The target was a DUF1876 domain-containing protein from Streptomyces.

Target sequence: MPHTEEWKVRLYLFEEEDRTKARVVLDTGTKQLTGHGAAHRNPVDPDVPEIGDELAAGRALYDLGRQLVEVADRDLERMNSPENGRRAGPSSDRTVPTPEHMRRG

Starting minibinder: RIEIEMRIVRNDDEPDIDAGVSLIVFLGDTVARFEPSGRVTVTAASGRPSRAARRFLRRYRPDLIALVRGAAAWLRRRR

Structure prediction before any mutation:
Amino acid sequence: MPHTEEWKVRLYLFEEEDRTKARVVLDTGTKQLTGHGAAHRNPVDPDVPEIGDELAAGRALYDLGRQLVEVADRDLERMNSPENGRRAGPSSDRTVPTPEHMRRG
Amino acid sequence: RIEIEMRIVRNDDEPDIDAGVSLIVFLGDTVARFEPSGRVTVTAASGRPSRAARRFLRRYRPDLIALVRGAAAWLRRRR
């Protein structure tokens, strides 16, 4: 049985008067990471392609890759901990032996 | 606003994360696959990628490789 995971990654470019901003969003289903980049535009030569867009996008992609490594390191440290507090949300592992008898209203 | 759709795909049955992880970039009728090894595979339904698609892939190849390598590192640690 093939087991395949997919993560959605979307790159958005936002052009402003004298700069381009880029945002790349990674959605793993359990986490959402965003990389950012920006670059100056130079409209002095209108025949030159929008170099700012290219630089902004590259910077956003690099930023996301860097964050992936940083987040992985943090998650590994938390997984090695005896506790799984952040990941588990409410760590309501059933305390089966004494489920406080809430019969007092 | 320009939007480019991509996917990071992992084959859980592959024990070598680097061989089982790819970044898929969708550029119109062109699909490019980037692997942590640095390998890039490009396919276009029309037979040849457009000029815009080729420019994007050429310009951002180093960044896209870095992204898929970051994803591989993250997957290696999160399992």
């Amino acid at each position: 049985m093939p087991h395949t995971e997919e993560w959605k990654v979307r790159l958005y470019l936002f052009e402003e008067e004298d700069r381009t901003k880029a945002r790349v969003v990674l959605d793993t289903g359990t986490k959402q990471l965003t990389g950012h980049g920006a670059a100056h535009r130079n409209p002095v030569d209108p025949d030159v392609p929008e170099i700012g867009d290219e630089l902004a996008a590259g910077r956003a992609l690099y930023d996301l890759g860097r964050q992936l490594v940083e987040v992985a390191d943090r998650d590994l440290e938390r997984m090695n901990s005896p506790e799984n507090g952040r990941r588990a949300g409410p760590s309501s592992d059933r305390t089966v032996p004494t489920p406080e008898h809430m019969r007092r209203g | 606003r320009i939007e480019i759709e991509m996917r990071i795909v992992r084959n859980d049955d592959e024990p070598d994360i680097d061989a089982g992880v790819s970044l898929i970039v969708f550029l119109g009728d062109t699909v490019a696959r980037f692997e942590p090894s640095g390998r890039v595979t490009v396919t276009a339904a029309s037979g040849r990628p457009s000029r815009a698609a080729r420019r994007f892939l050429r310009r951002y190849r180093p960044d896209l490789i870095a992204l898929v390598r970051g994803a591989a590192a993250w997957l290696r640690r999160r399992r």

All structures and binding changes described here were predicted by computation rather than observed in experiments.

The first variant, p.Glu3Ile + p.Met6Tyr, altered the binder's first strand, where Glu3 formed a salt bridge with target Arg10 and touched Tyr12, and Met6 paired backbones with target Val9. It was predicted to underperform the reference, meaning the best design so far, here the starting one. The complex could not be modelled reliably, so neither the removed charge nor the bulkier ring could be singled out.

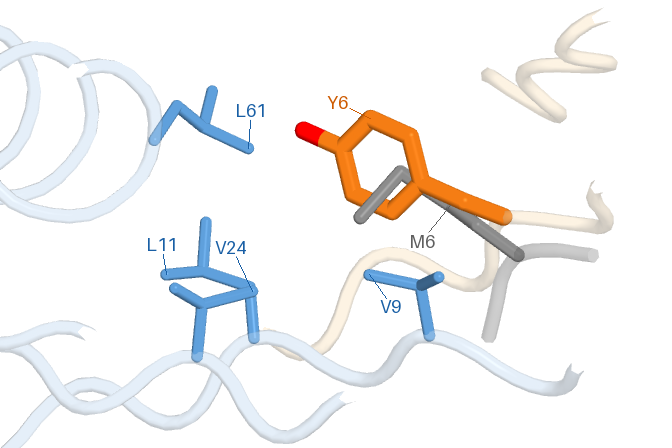
Binder p.Met6Tyr is shown with the old side chain gray, the new one orange, and target Val9, Leu11, Val24 and Leu61 blue. These views use one predicted model apiece and draw its polar contacts as dashes; some don't hold up in repeat predictions, and the text doesn't count them.

In p.Ile2Tyr + p.Arg59Lys, the binder exchanged strand residue Ile2, which lay against target Leu13, and helix residue Arg59, salt-bridged to target Glu54. Predicted affinity probably stayed level with the reference. The tyrosine added contact with target Asp53, the lysine lost the bridge, and binder Arg55 gained one to target Glu50, so gains and losses may have cancelled.

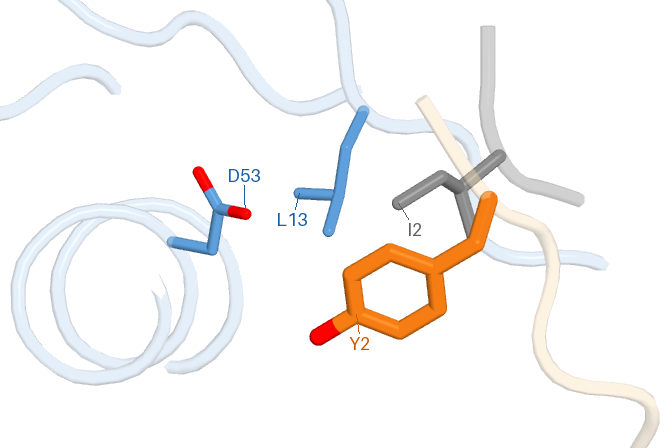
Binder p.Ile2Tyr is shown with target Leu13 and Asp53.

Next, p.Arg7His + p.Asp12Leu replaced the binder strand's Arg7, salt-bridged to target Glu6, and the following loop's Asp12, backbone-bonded to target His3. Neither variant nor reference emerged as the better predicted binder. The histidine hydrogen-bonded to target Glu6, while the leucine kept the backbone bond and also reached target Thr4 and Glu5, suggesting that both were adequate stand-ins.

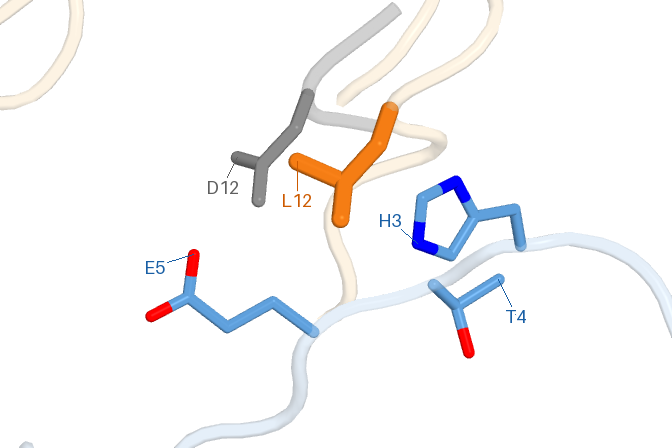
Binder p.Asp12Leu is shown with target His3, Thr4 and Glu5.

The substitution p.Arg77Ala shortened a residue near the end of the binder's helix that touched target Ala72 and Leu76 and formed a salt bridge with Asp73. In the model it made the binder stickier toward the target, and this variant became the reference. Alanine kept both nonpolar contacts without the bridge. The contacts did not explain the gain, though alanine's strong preference for helices may have contributed.

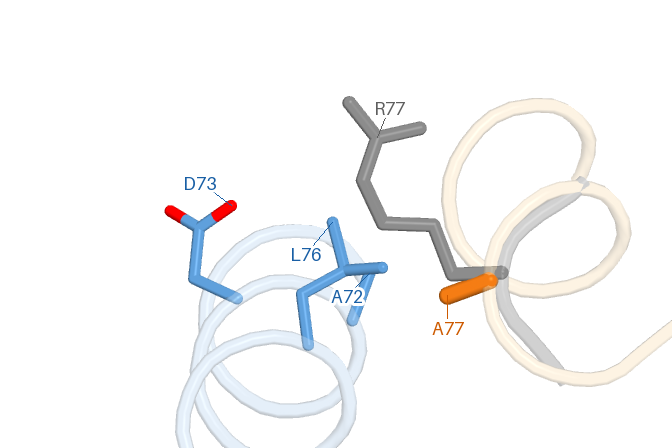
Binder p.Arg77Ala is shown with target Ala72, Asp73 and Leu76.

On that background, p.Val9Arg + p.Asp13Thr changed binder strand residue Val9, resting against target Glu6, and loop residue Asp13, against target His3. The model expected binding to hold. The arginine bridged to target Glu6 and touched Thr4, while the threonine shifted to target Pro2. The new charge pair perhaps only repaid the cost of displacing water.

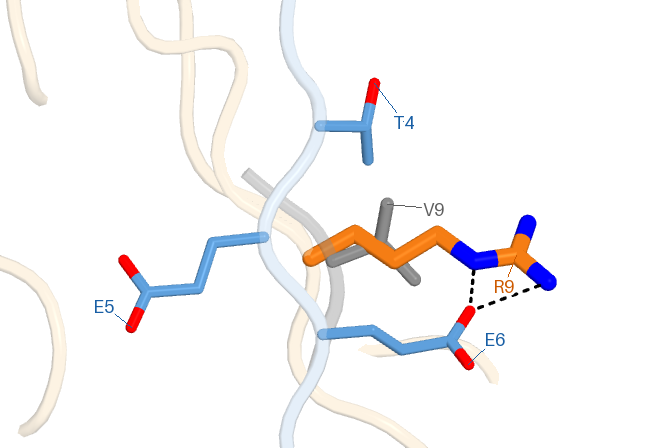
Binder p.Val9Arg is shown with target Thr4, Glu5 and Glu6.

Both substitutions in p.Tyr60Phe + p.Leu67Ala lay in the binder's helix. Tyr60 had hydrogen-bonded to the backbone of target Glu54 and leaned on Ala57, Gly58 and Leu61, while binder Leu67 had met target Leu64. Predicted binding strength seemed far lower than for the reference, and no dependable arrangement emerged. Losing the hydroxyl, the leucine's nonpolar bulk, or both could have been responsible.

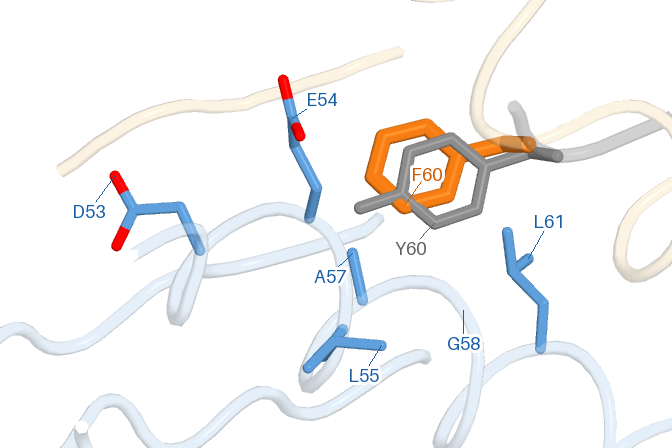
Binder p.Tyr60Phe is shown with target residues including Glu54, Ala57, Gly58 and Leu61.

The variant p.Asp12Tyr + p.Leu67Asp changed the binder's loop contact with target His3 and its helix contact with target Leu64. It was predicted to underperform the reference by a wide margin, and its placement was uncertain. Burying a carboxylate against leucine is generally costly, which made position 67 the likelier cause, although it was not isolated.

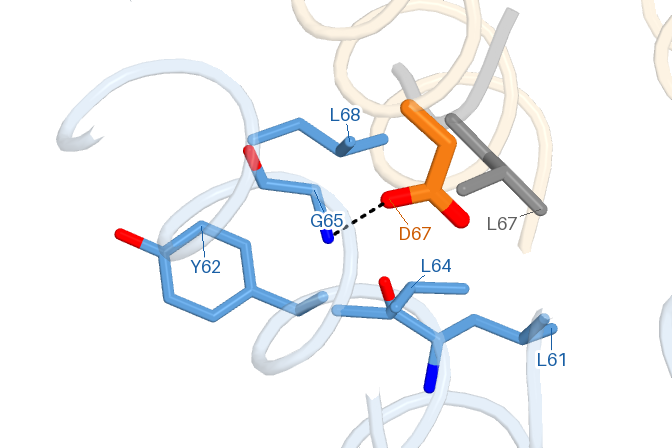
Binder p.Leu67Asp is shown with target Leu61, Tyr62, Leu64, Gly65 and Leu68.

With p.Arg1Glu + p.Met6Leu, the substitutions fell on the binder's terminal Arg1, touching target Phe14, and strand residue Met6, touching target Val9. Predicted affinity probably sank below the reference. No trustworthy complex was available to explain this. Both variants replacing Met6 had lost ground, hinting that its flexible, unbranched side chain suited the site, but each carried another substitution.

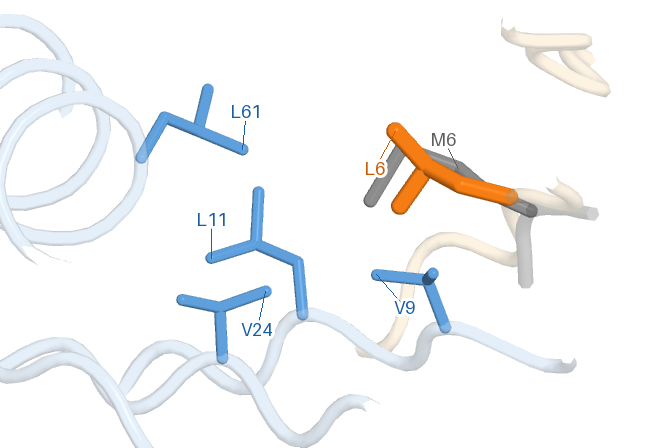
Binder p.Met6Leu is shown with target Val9, Leu11, Val24 and Leu61.

In p.Asn11His + p.Arg55Trp, the original binder residues, on strand and helix, had only grazed target His3 and Glu54, respectively. Of the two designs, the better predicted binder was the reference. The histidine met target Thr4 and the tryptophan met target Glu54, while binder Arg1 left target Phe14. A large neutral ring may have suited the acidic neighbor less than arginine did.

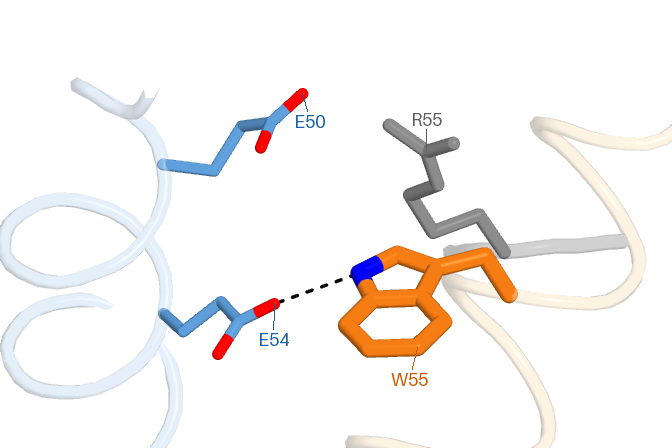
Binder p.Arg55Trp is shown with target Glu50 and Glu54.

The substitution p.Pro62Leu replaced a binder helix residue with no persistent target contact. In the model, the binder became no more or less sticky. Leucine found no lasting partner either. Binder Tyr60 lost its bond to target Glu54 and its contact with Gly58, and binder Trp74 left target Ala72, suggesting that these interactions were dispensable or compensated.

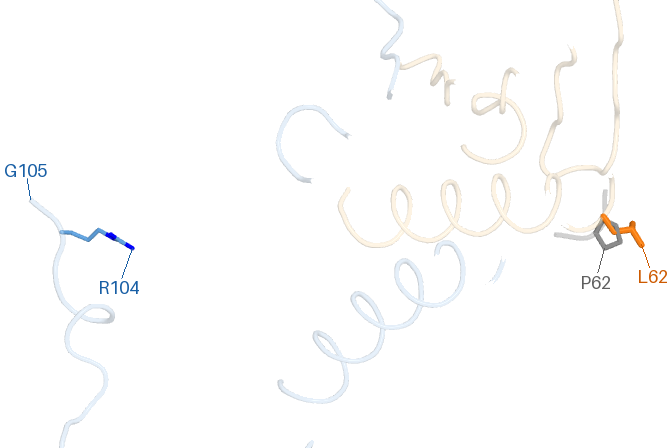
Binder p.Pro62Leu is shown with target Arg104 and Gly105.

The pair p.Ile8Val + p.Leu67Ala trimmed binder strand residue Ile8, nestled against target Trp7 and Val9, and helix residue Leu67, against target Leu64. The model expected binding to fall sharply and could not settle on a bound structure. Every variant replacing Leu67 had now fared far worse, whatever its companion substitution, implicating this hydrophobic contact without clearing p.Ile8Val.

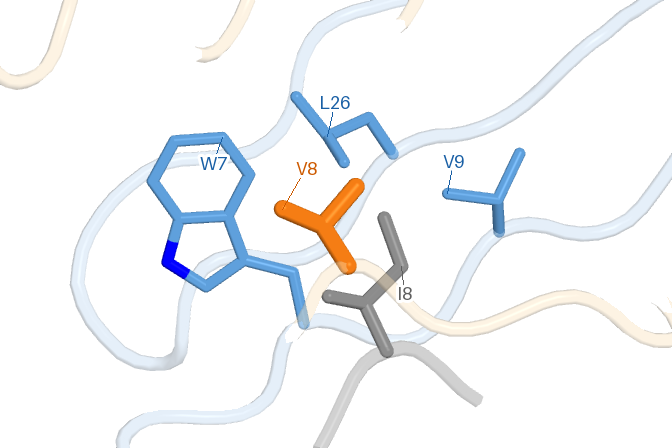
Binder p.Ile8Val is shown with target Trp7, Val9 and Leu26.

Tried alone, p.Arg59Lys changed the binder helix residue salt-bridged to target Glu54. Computed binding strength seemed level with the reference. Lysine touched that glutamate without bridging to it, and binder Arg55, a helical turn away, took over the bridge, which plausibly made up the difference.

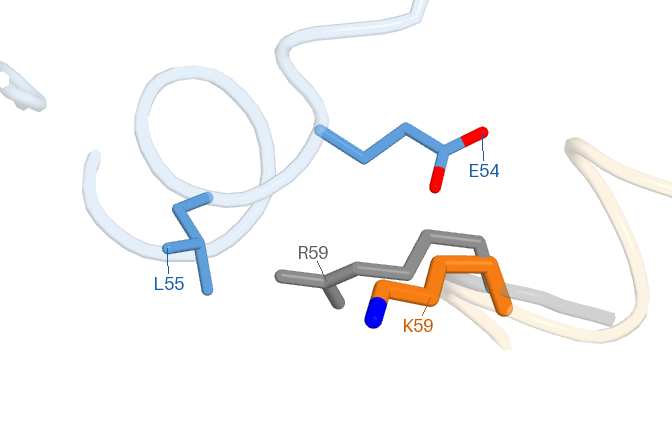
Binder p.Arg59Lys is shown with target Glu54 and Leu55.

The variant p.Asp12Ala + p.Pro62Gly replaced binder loop residue Asp12, bonded to target His3 and close to the like-charged Glu5, and the binder helix's unengaged Pro62. It was predicted to match the reference. Alanine kept the backbone bond, glycine made no lasting contact, and binder Trp74 left target Lys31. Removing the charge repulsion apparently offered little, unless glycine's flexibility offset it.

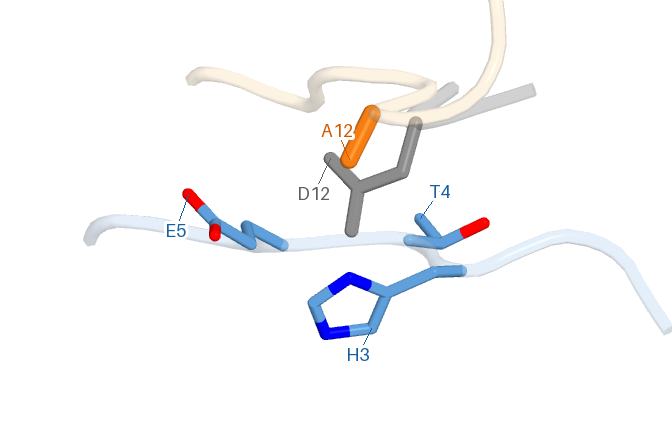
Binder p.Asp12Ala is shown with target His3, Thr4 and Glu5.

In the binder's helix, p.Arg55Gln + p.Pro62Ile replaced an arginine that brushed target Glu54 and the same proline. Predicted affinity probably stayed level with the reference. Neither new residue engaged the target consistently, as might be expected of peripheral positions. Elsewhere, binder Arg1 traded its contact with target Phe14 for a backbone bond to Leu13.

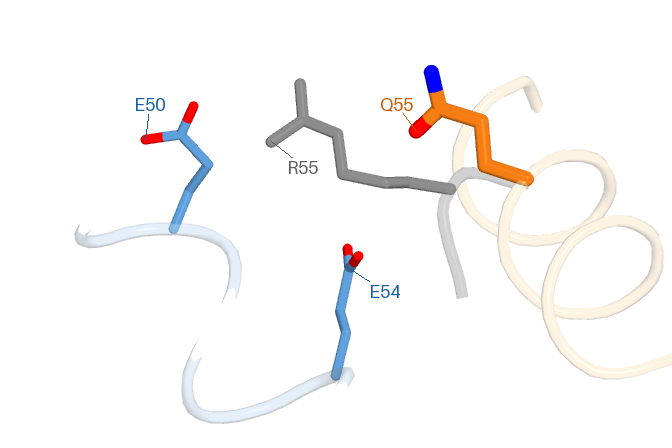
Binder p.Arg55Gln is shown with target Glu50 and Glu54.

The substitution p.Ile2Arg changed the binder strand residue that paired backbones with target Leu13 and lay against it. Of the two designs, the variant was by far the better predicted binder, and it became the reference. Arginine kept both interactions and added a salt bridge to target Glu15. Binder Ile8, Arg10 and Asp12 gained contacts with target Leu26, Trp7 and Glu5, respectively, while binder Trp74 left target Lys31, Val71 and Ala72. Arginine's long stem probably preserved the packing while its tip supplied a charge that isoleucine and tyrosine lacked.

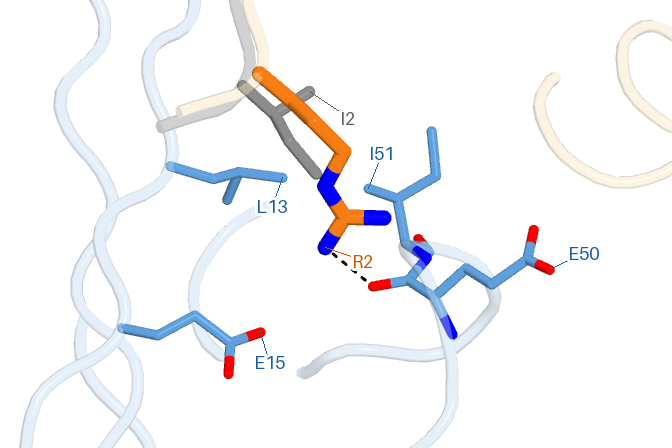
Binder p.Ile2Arg is shown with target Leu13, Glu15, Glu50 and Ile51.

Next, p.Asp63Asn + p.Ala71Val altered the binder's helix, where Asp63 rested on target Gly58 and Leu61, and Ala71 skimmed target Leu68. In the model, the binder became much less sticky. The asparagine added a hydrogen bond to the backbone of target Gly58 and the valine reached target Trp7, but binder Ile8 lost target Val9 and Leu26, and binder Arg10 lost target Trp7. The bulkier valine may have disturbed the strand's packing, though it was not tested alone.

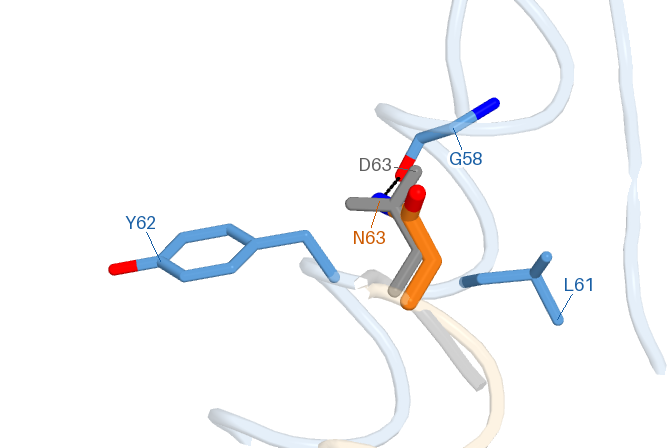
Binder p.Asp63Asn is shown with target Gly58, Leu61 and Tyr62.

The pair p.Arg1Ser + p.Tyr60Asn replaced the binder's first residue, now just grazing target Leu13, and the helix tyrosine that bonded to target Glu54 and covered Ala57, Gly58 and Leu61. The model expected binding to rise, and both substitutions entered the reference. Serine touched target Phe14, while asparagine gave up the ring's packing and hydrogen-bonded to the backbone of target Gly58. Binder Asp63 left target Leu61. A small polar group may have suited the accessible backbone at glycine, but the credit could not be divided.

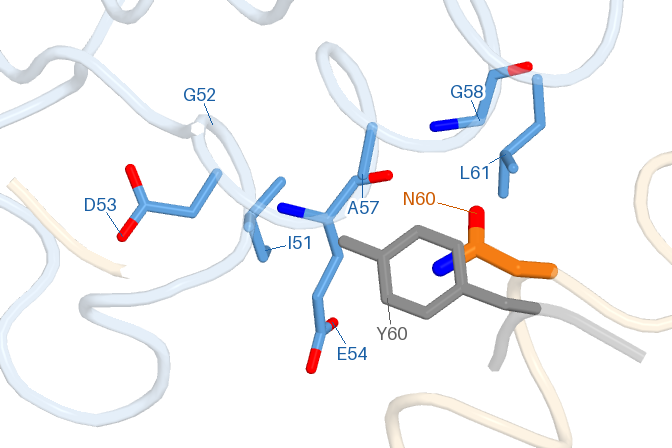
Binder p.Tyr60Asn is shown with target residues including Glu54, Ala57, Gly58 and Leu61.

The substitution p.Asp12Lys reversed the charge of the binder loop residue touching target His3 and Glu5. Predicted binding strength seemed level with the reference. Lysine kept those contacts, and binder Arg10 gained a salt bridge to target Glu5. As with leucine and alanine, the retained backbone bond to target His3 probably mattered more than the side chain.

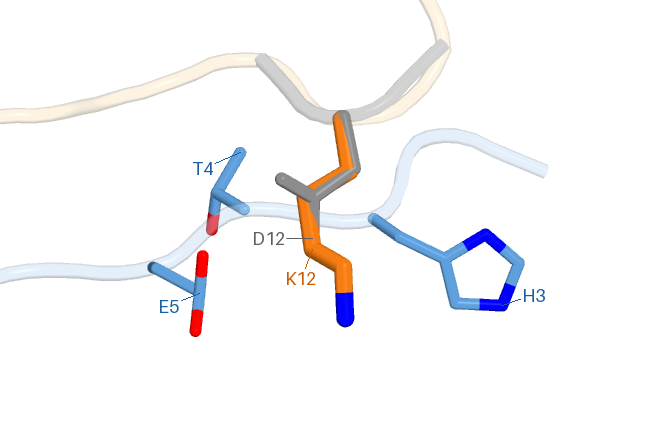
Binder p.Asp12Lys is shown with target His3, Thr4 and Glu5.

With p.Arg59Met, an uncharged residue replaced the binder helix arginine bridged to target Glu54. This binder was predicted to match the reference. Methionine lay against target Ile51 and Glu54, so nonpolar contact may have compensated for the missing charge pair.

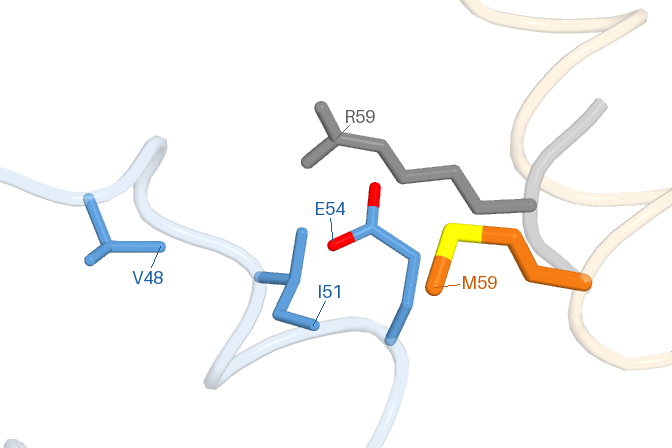
Binder p.Arg59Met is shown with target Val48, Ile51 and Glu54.

The best design overall carried p.Arg1Ser + p.Ile2Arg + p.Tyr60Asn + p.Arg77Ala. It had a confidently modelled interface and was predicted to bind far better than the start.

Final sequence: SREIEMRIVRNDDEPDIDAGVSLIVFLGDTVARFEPSGRVTVTAASGRPSRAARRFLRRNRPDLIALVRGAAAWLRARR

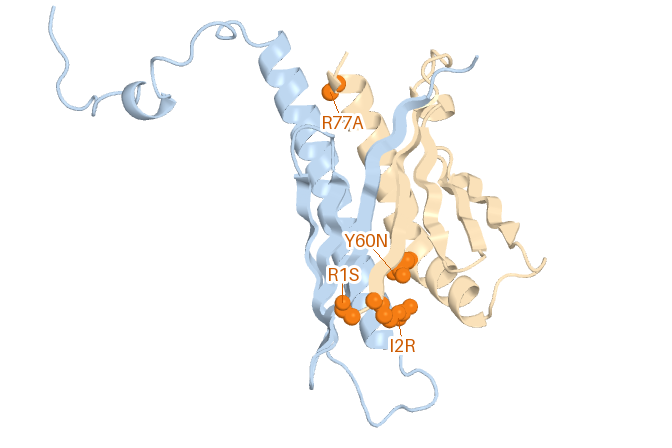
The whole final complex is shown with the target pale blue, the binder pale orange, and side chains that differ from the start as orange spheres.

Against this target, the predictions favored a binder strand that paired backbones with the target's strand through binder positions 2, 4, 6, 8 and 10, with nonpolar Ile4, Met6 and Ile8 against target Leu11, Val9 and Trp7. The clearest side-chain preference was for arginine at binder position 2, within reach of an acidic target residue: Glu15 at first, and Asp53 in the final complex.

Along the binder's helix, the predictions favored keeping hydrophobic Leu67 against target Leu64 and placing a small alanine at position 77, while binder Trp74 and Leu75, never varied, covered target Trp7. Asparagine at binder position 60 and serine at position 1 were supported only as a pair. Binder positions 12, 59 and 62 accepted varied side chains without predicted gain, and an added salt bridge did not always help. The changes to avoid, all inferred from paired substitutions, were shrinking or charging binder Leu67, replacing Met6, and combining asparagine at position 63 with a bulkier valine at 71.